Designing a Minibinder Against Bacterial Ferritin

A tryptophan stands out on this helical face of bacterial ferritin, an iron-storage protein, among a phenylalanine, a tyrosine, several aliphatic side chains and scattered polar ones. Our binder is a small helical protein of 64 residues. Nothing here is measured: the complexes are predicted, and every effect on binding is computed from them.

The target sequence: MSKSDLPFHYSDKRISDKMEAALNEQMMTEAAQAQAYLALGSWAEVNNYDGVADFFYKHSAEERNHMFKFLEYINERGGEAKIGAIPAPRDNPSDLESCIEDIWQHELDNSRKIYALVDLALEERDWATFNFLQWFVKEQIEEEALIGDLRDKFSLASREKQDNQNFYSFDRDMSNASQSGEIPREKSLDE

The starting binder: MKKIDFEEVKRGTFGDEVYEANKEKFEAFIKELEEAGVDLHSYSKDQLREIFKIFLRRQEELEQ

Co-folded model of the target and the binder:
């Protein structure tokens, strides 16, 4: 059946070409983040950081849900979600300190990208996209707070040099953060 | 549910001097959003702070 069967003419694209391209780029950024967290989870498991591994695996799933939110929005507005290649994650970290620093920098970079999309929506007066993006603005604020807290906790644990109990306590804290609901872990497409 | 005091948020984000210097711009921005159907009271205070920061930066760029 053709698009003329709709009660209104929603067949027209209701996001600009520039916004469609930017949203597609962000959709693939979320997919790449999911892949990166998966790789970090595997690395953590091999290195016997089971709590850290659990946290990263769950974060990987969350980033994949973020990708689907963008996919659905692009298609709903009459654009076309374009599923591209996902690059291989960067090399595994050499240690837990570099791992934590890497995820901190990645989350800050993702926040900057989300804010750039909001800026574009304001420029175009694309109020539907502006409102859609606010879910991600809230999510990034919460994500930065969580990762920042974990980074601080790791810095404290590492100052106790060669204290295995401190590293096991940190690993347990990572598992608890994943289970505590400080970051929503129950996001689904049926939201 | 709660009505947010947008003046409190803007003063807390930018300080009194910057807020007063840009008061009319902020009021026009909020009015435009509300007329477009954006429910600013549904956002958290932290979200509003980021929104106002982006707005003010854009205004400063346009004035260059």
């Amino acid at each position: 059946m053709s698009k003329s069967d709709l009660p209104f003419h929603y067949s027209d694209k209701r996001i600009s070409d520039k916004m469609e391209a930017a949203l597609n780029e962000q959709m693939m950024t979320e997919a790449a983040q999911a892949q990166a967290y998966l790789a970090l989870g595997s690395w953590a498991e091999v290195n016997n950081y089971d709590g850290v591994a659990d946290f990263f695996y769950k974060h990987s799933a969350e980033e994949r849900n973020h990708m689907f939110k963008f996919l659905e929005y692009i298609n709903e507005r009459g654009g076309e979600a374009k599923i591209g290649a996902i690059p291989a994650p960067r090399d595994n970290p050499s240690d837990l300190e570099s791992c934590i620093e890497d995820i901190w920098q990645h989350e800050l970079d993702n926040s900057r990208k989300i804010y750039a999309l909001v800026d574009l929506a304001l420029e175009e007066r694309d109020w539907a996209t502006f409102n859609f993006l606010q879910w991600f603005v809230k999510e990034q604020i919460e994500e930065e707070a969580l990762i920042g807290d974990l980074r601080d906790k790791f810095s404290l644990a590492s100052r106790e040099k060669q204290d295995n109990q401190n590293f096991y306590s940190f690993d347990r804290d990572m598992s608890n953060a994943s289970q505590s609901g400080e970051i929503p872990r129950e996001k689904s497409l049926d939201e | 549910m709660k009505k947010i005091d947008f003046e409190e948020v803007k003063r807390g984000t930018f300080g009194d001097e910057v807020y007063e210097a840009n008061k009319e711009k902020f009021e026009a921005f909020i009015k435009e959003l509300e007329e477009a159907g954006v429910d600013l009271h549904s956002y958290s205070k932290d979200q509003l702070r980021e929104i106002f920061k982006i707005f003010l930066r854009r205004q400063e760029e346009l004035e260059q």

The tryptophan is W127. All residues numbered above 100 belong to the target, and the rest to the binder, which meets the site with its second helix, its third helix and the loop between them. Each trial is compared with the working design, the best one so far.

Problem. The first trial makes A36->S in the second helix and I54->T in the third. What do two hydroxyl groups do?

Solution. The predicted effect is negative, and the starting design stays. A36 rests on W127, while I54 lies among Y115, V118, D119 and L122. The variant has no reliable placement, so its contacts are unknown. Polar groups probably suit these largely nonpolar spots poorly, though either change could be responsible.

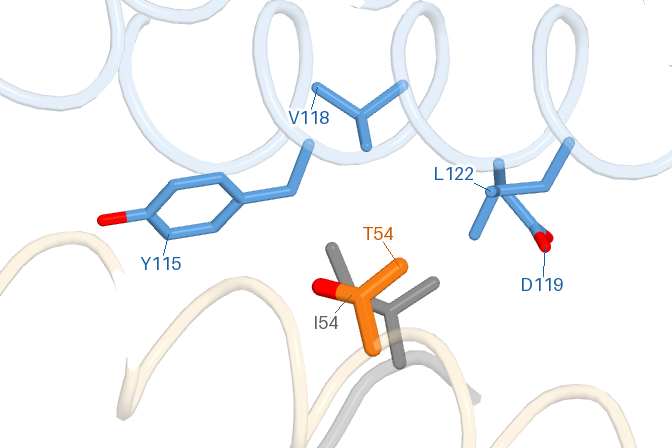
I54->T beside Y115, V118, D119 and L122, with the old side chain gray, the new one orange and target residues blue. The close-ups each come from a single predicted structure, whose polar contacts are dashed; some don't hold up in repeat predictions, and the text doesn't count them.

Problem. What follows when the third helix gives up two acids, through D46->A and E50->I?

Solution. The modelled interaction gets stronger, and both changes enter the working design. A46 touches I141, as the aspartate did. E50 met only Y115, whereas I50 also reaches V137 and I141. A branched hydrocarbon seems a better match than a carboxylate for this greasy patch, although the pair shares the credit.

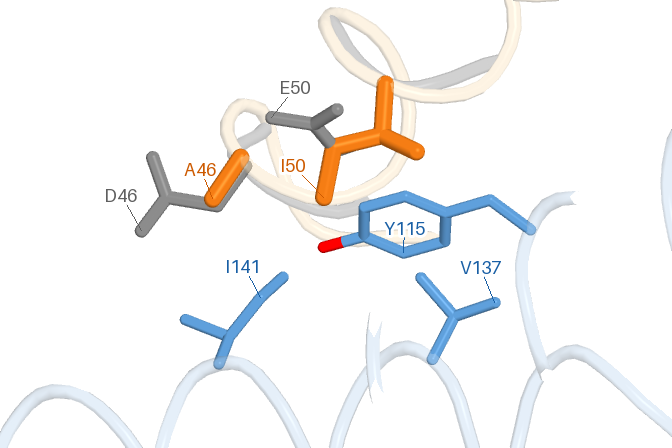
E50->I and D46->A with target residues Y115, V137 and I141.

Problem. Next comes Q47->M, alone, in the third helix. How does methionine compare with glutamine?

Solution. The model finds little difference, so Q47 stays. Glutamine hydrogen bonds to the backbone of Q134 and leans on K138. Methionine loses the bond but lies against both residues, so nonpolar contact may make up for it.

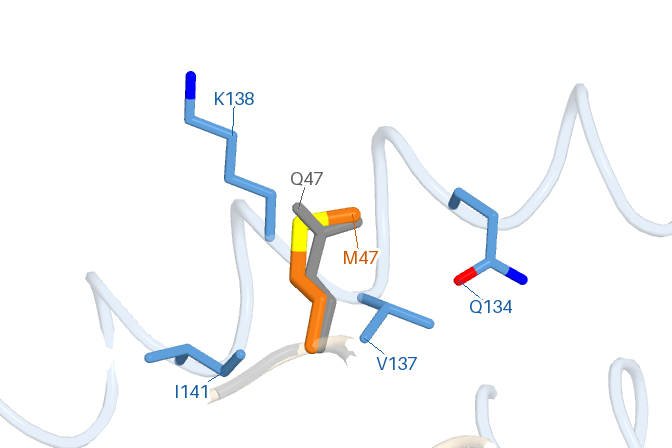
Q47->M among target residues Q134, V137, K138 and I141.

Problem. Consider A36->Q, I54->A and R58->K, spread over both contact helices. What should we expect?

Solution. The binder is much less likely to bind, by the model, and the changes are dropped. No dependable complex emerges. Glutamine brings polar bulk next to W127, and alanine withdraws most of the side chain that meets Y115, V118 and L122. Lysine keeps the charge of R58, which pairs with D119 and touches L122 and E123, but lacks its broad tip. Any of these could contribute.

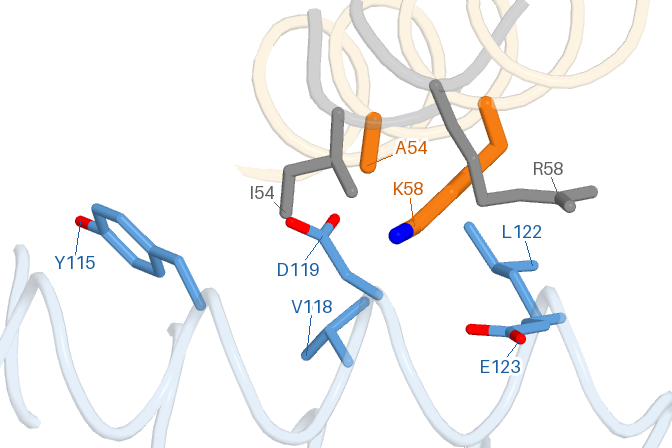
R58->K and I54->A near target residues Y115, V118, D119, L122 and E123.

Problem. This trial swaps an acid and an amide, E32->Q and Q47->E, and adds I51->Y in the third helix. How does it fare?

Solution. The predicted effect is strongly negative, and nothing is kept. In the working design, E32 forms a salt bridge with R125, Q47 bonds to the Q134 backbone, and I51 sits against F130 and Q134. The variant cannot be placed with confidence. Tyrosine may be too large for its space, but the other changes cloud that reading.

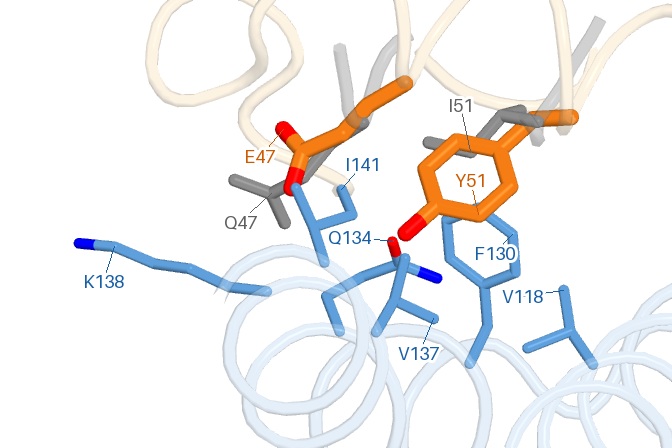
I51->Y and Q47->E laid onto the earlier design's pose, near V118, F130, Q134, V137 and K138.

Problem. What happens with a phenylalanine in each contact helix, L33->F and I50->F?

Solution. The modelled interaction gets far weaker, and the working design stands. L33 touches W127 and F130, and I50 spans Y115, V137 and I141. With the rings installed, the model settles on no trustworthy arrangement. Both positions stay hydrophobic, so size or shape is the likelier trouble, at one or both.

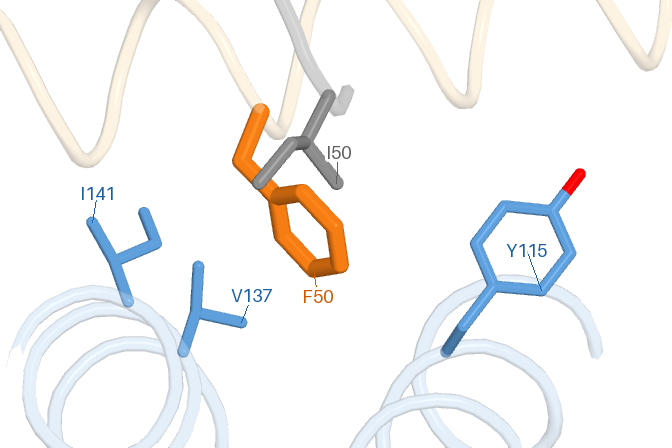
I50->F beside target residues Y115, V137 and I141.

Problem. Take L33->D in the second helix, V38->T in the loop and R58->Y in the third helix. Where does that leave the binder?

Solution. It is far less likely to bind, by the model, and all three are discarded. The new contacts are too uncertain to read. Aspartate puts a charge where leucine met W127 and F130, threonine brings a hydroxyl where valine met F130, and tyrosine cannot form the salt bridge to D119. Each is a plausible cost.

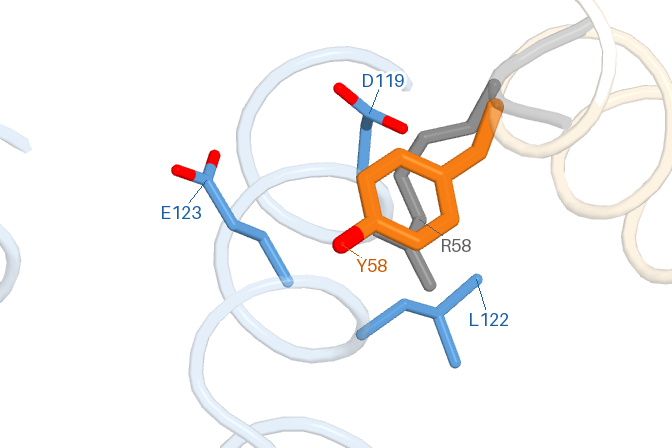
R58->Y laid onto the earlier design's pose, beside D119, L122 and E123.

Problem. What does E32->M, by itself, do in the second helix?

Solution. The predicted effect is about neutral, and E32 remains. Methionine keeps the contact with W127 but gives up the salt bridge to R125. Elsewhere, Y43 loses its hydrogen bond to N131, while Q47 gains one to Q134 and leaves K138. The salt bridge appears dispensable here, at least when a long side chain still covers the tryptophan.

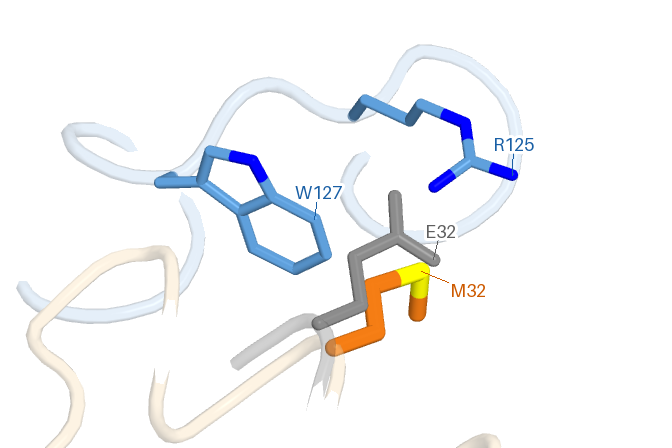
E32->M next to target residues R125 and W127.

Problem. One residue along, L33->A shortens a side chain. Which way does the prediction move?

Solution. The binder is more likely to bind, by the model, and A33 joins the working design. Leucine touched W127 and F130, while alanine touches only W127. However, the binder's F29 and V38 now reach W127 too. Removing bulk seems to let the tryptophan nestle among more neighbours, which would also fit the poor result of the variant carrying F33.

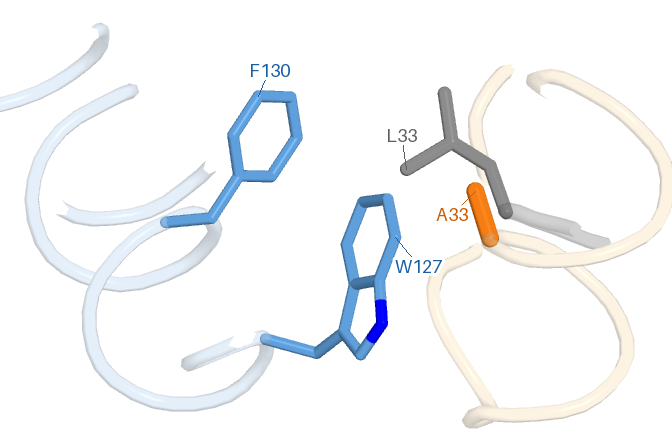
L33->A facing target residues W127 and F130.

Problem. Now combine E32->Y in the second helix with Y43->F in the loop. What is the result?

Solution. The modelled interaction gets weaker, and neither is adopted. Y32 still touches R125 and W127 but forms no salt bridge. F43 stays on Q134 but lacks the hydroxyl that bonded to N131. Both bonds also vanished with E32->M at no clear cost, so their loss is an incomplete explanation.

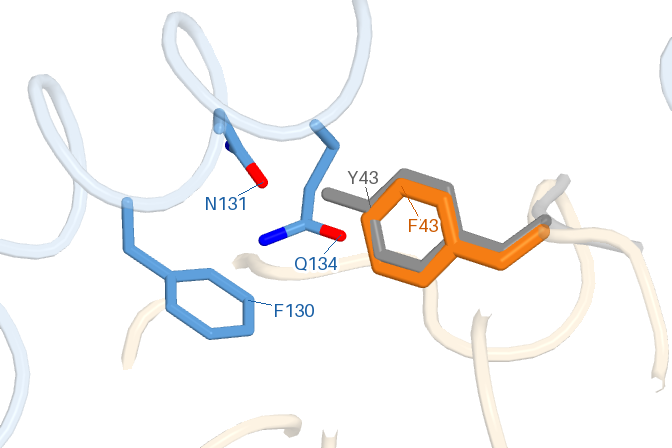
Y43->F near target residues F130, N131 and Q134.

Problem. How do the adjacent changes E32->Q and A33->W play out in the second helix?

Solution. The predicted effect is heavily negative, so the pair is set aside. No credible binding arrangement appears. Glutamine removes the charge facing R125, and tryptophan puts the largest side chain where alanine meets W127. Since trimming position 33 helped, crowding is the natural suspect, though it is not tested alone.

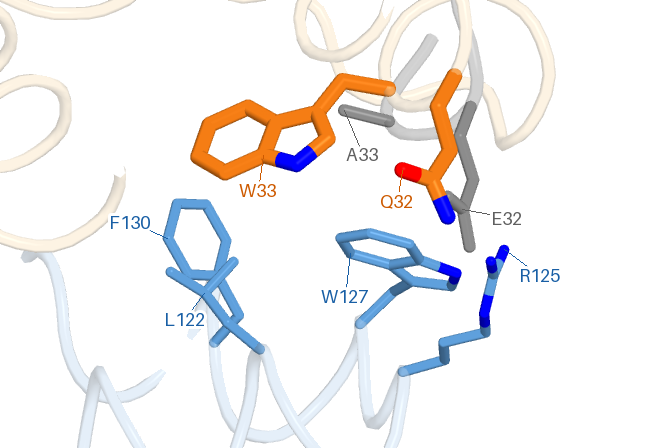
A33->W and E32->Q among target residues L122, R125, W127 and F130.

Problem. This trial pairs G12->E in the first helix with Y43->M in the loop. What does the model make of it?

Solution. The modelled interaction gets stronger, and both are carried forward. M43 keeps the contact with Q134 without the bond to N131. Meanwhile Q47 leaves K138, touches V137 and gains a hydrogen bond to Q134. Position 12 has no lasting target contact before or after. Flexible methionine may let its neighbours settle, or replacing glycine may steady the helix; the trial cannot separate these.

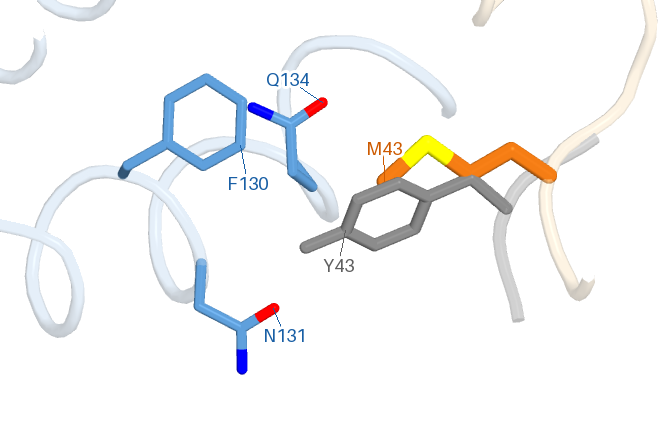
Y43->M near target residues F130, N131 and Q134.

Problem. What about K10->M in the first helix, with E60->L and L62->E near the end of the third?

Solution. The predicted effect is positive, and the working design takes all three. None of these positions holds a consistent contact with the target, in either form, so contacts do not explain the gain. An effect on the binder's own fold is possible.

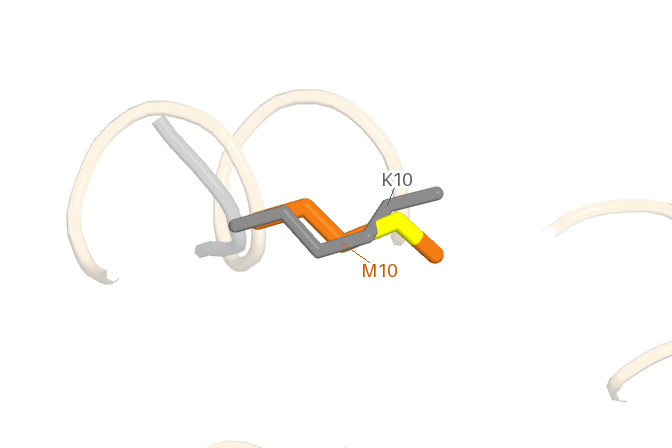
K10->M, with no target residue close enough to be drawn.

Problem. Within the third helix, what comes of I51->L, F55->Q and R57->L?

Solution. The binder is less likely to bind, by the model, and the changes are left behind. L51 retains F130 but loses Q134. Q55 only grazes L122, as F55 did, and L57 loses the faint contact with D119. Although E32 gains contact with R125 and R58 with D119, F29 slips off W127, E32 loses a hydrogen bond to that ring, and M43 leaves Q134. The fit seems to shift across the site, with no single change clearly to blame.

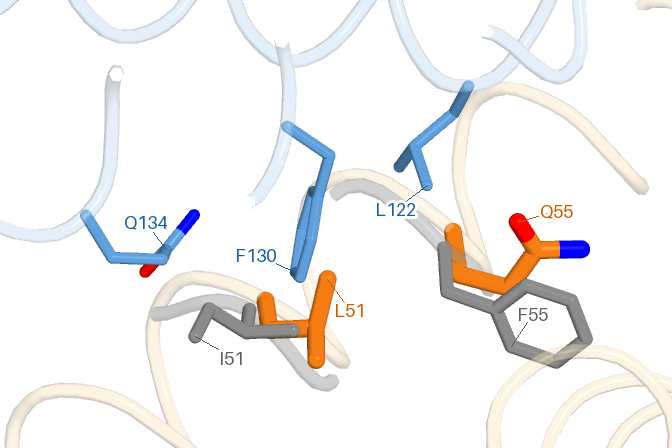
I51->L and F55->Q with target residues L122, F130 and Q134.

Problem. In the second helix, E32->A shrinks one side chain while A36->L enlarges another. What is the net effect?

Solution. The modelled interaction gets much weaker, and the working design is unchanged. Both new residues touch W127, and Q47 regains K138, but A32 forms neither the salt bridge to R125 nor the hydrogen bond to W127. Methionine was tolerated at 32 earlier, so lost charge alone is a doubtful cause. Lost length there, or added bulk at 36, may matter more.

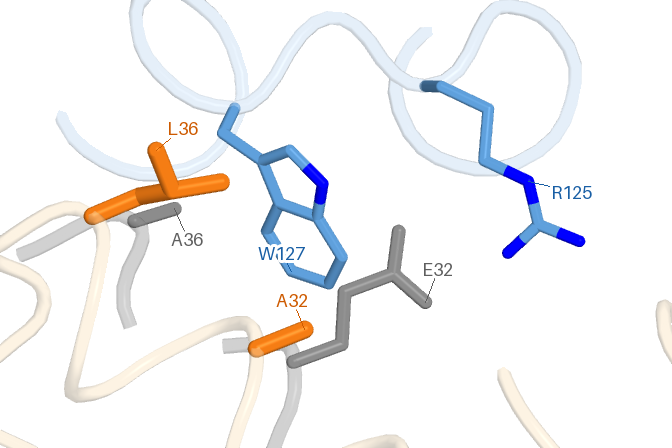
E32->A and A36->L beside target residues R125 and W127.

Problem. Suppose we shorten two side chains, with V38->A in the loop and R58->N in the third helix. What then?

Solution. The predicted effect is negative, so V38 and R58 stay. Valine rested on F130, whereas alanine merely brushes F130 and N131. Arginine formed salt bridges with D119 and E123 and lay against L122; asparagine manages only a hydrogen bond to D119. Q47 regains K138, but the binder's E61 now sits near the like-charged D119. Thinner packing and poorer charge matching probably both count.

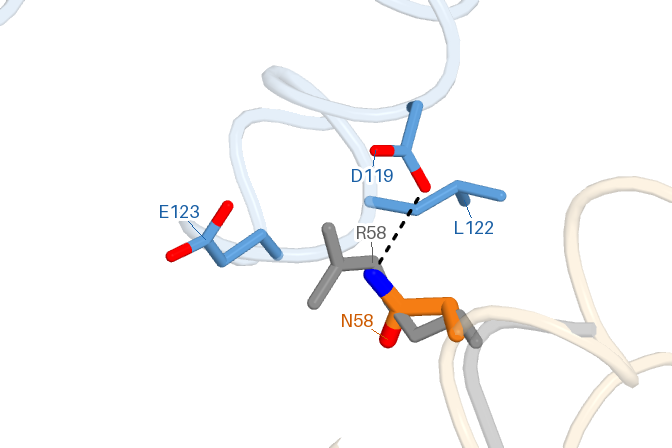
R58->N facing target residues D119, L122 and E123.

Problem. How does M43->H, alone, work in the loop?

Solution. The binder is about as likely to bind as before, by the model, and M43 is retained. Histidine lies against Q134 just as methionine does. Q47 picks up K138 while A46 loses I141. This position seems to accept quite different side chains.

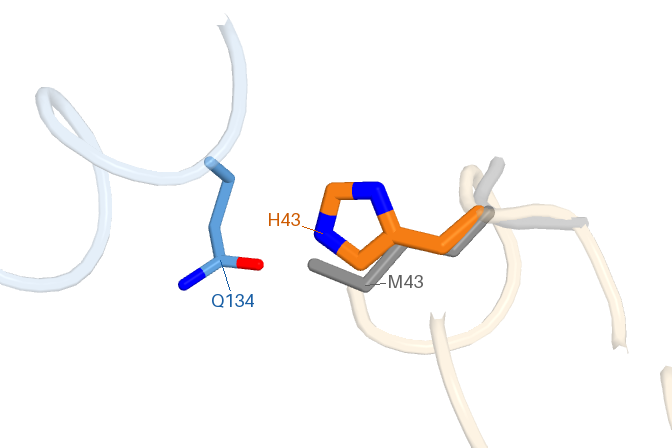
M43->H beside target residue Q134.

Problem. What do we get from M43->E in the loop, with I54->Y and R57->H in the third helix?

Solution. The modelled interaction gets far weaker, and none is kept. The variant has no convincing position on the target. Glutamate brings a charge toward Q134, histidine replaces an arginine that only skimmed D119, and tyrosine must fit where I54 meets Y115, V118 and D119. Crowding at 54 is plausible but not isolated.

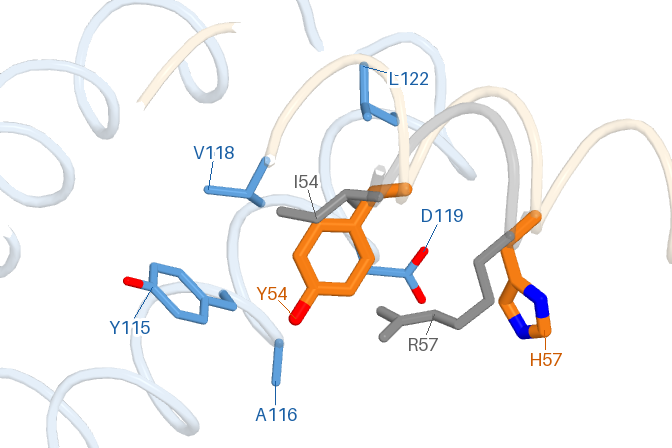
I54->Y and R57->H near target residues Y115, A116, V118, D119 and L122.

The best design overall carries K10->M, G12->E, L33->A, Y43->M, D46->A, E50->I, E60->L and L62->E. By the model, it is far more likely to bind than the start, and its interface is predicted with confidence.

The final sequence: MKKIDFEEVMRETFGDEVYEANKEKFEAFIKEAEEAGVDLHSMSKAQLRIIFKIFLRRQLEEEQ

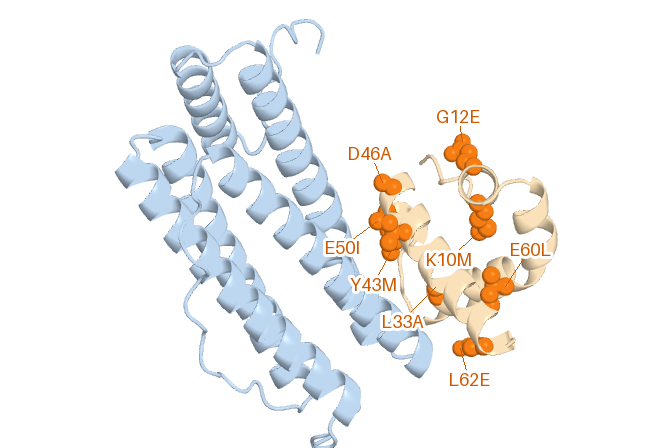
The whole final complex, with the target pale blue, the binder pale orange and side chains that differ from the start as orange spheres.

What, then, does this target want? Around W127, the predictions favor room for the ring: alanine at binder positions 33 and 36, with F29 alongside and V38 covering the nearby F130. Alanine at 33 is the one gain traced to a single change. Position 32 suits a long side chain, either glutamate, which pairs with R125, or methionine.

Along the third helix, they favor medium, branched hydrocarbons: I50 over Y115, V137 and I141, I51 against F130 and Q134, and I54 against Y115 and V118. A46 sits by I141, and R58 supplies reach and positive charge for D119 and E123. Near Q134 there is more freedom, with methionine or histidine at 43 and glutamine or methionine at 47.

The predictions argue against aromatic bulk at 33, 50, 51 and 54, against shrinking 54, against polar or larger residues at 36, and against giving up V38 or R58. These warnings come from combined changes, so each is less certain than the overall pattern of compact nonpolar contacts flanked by matching charges.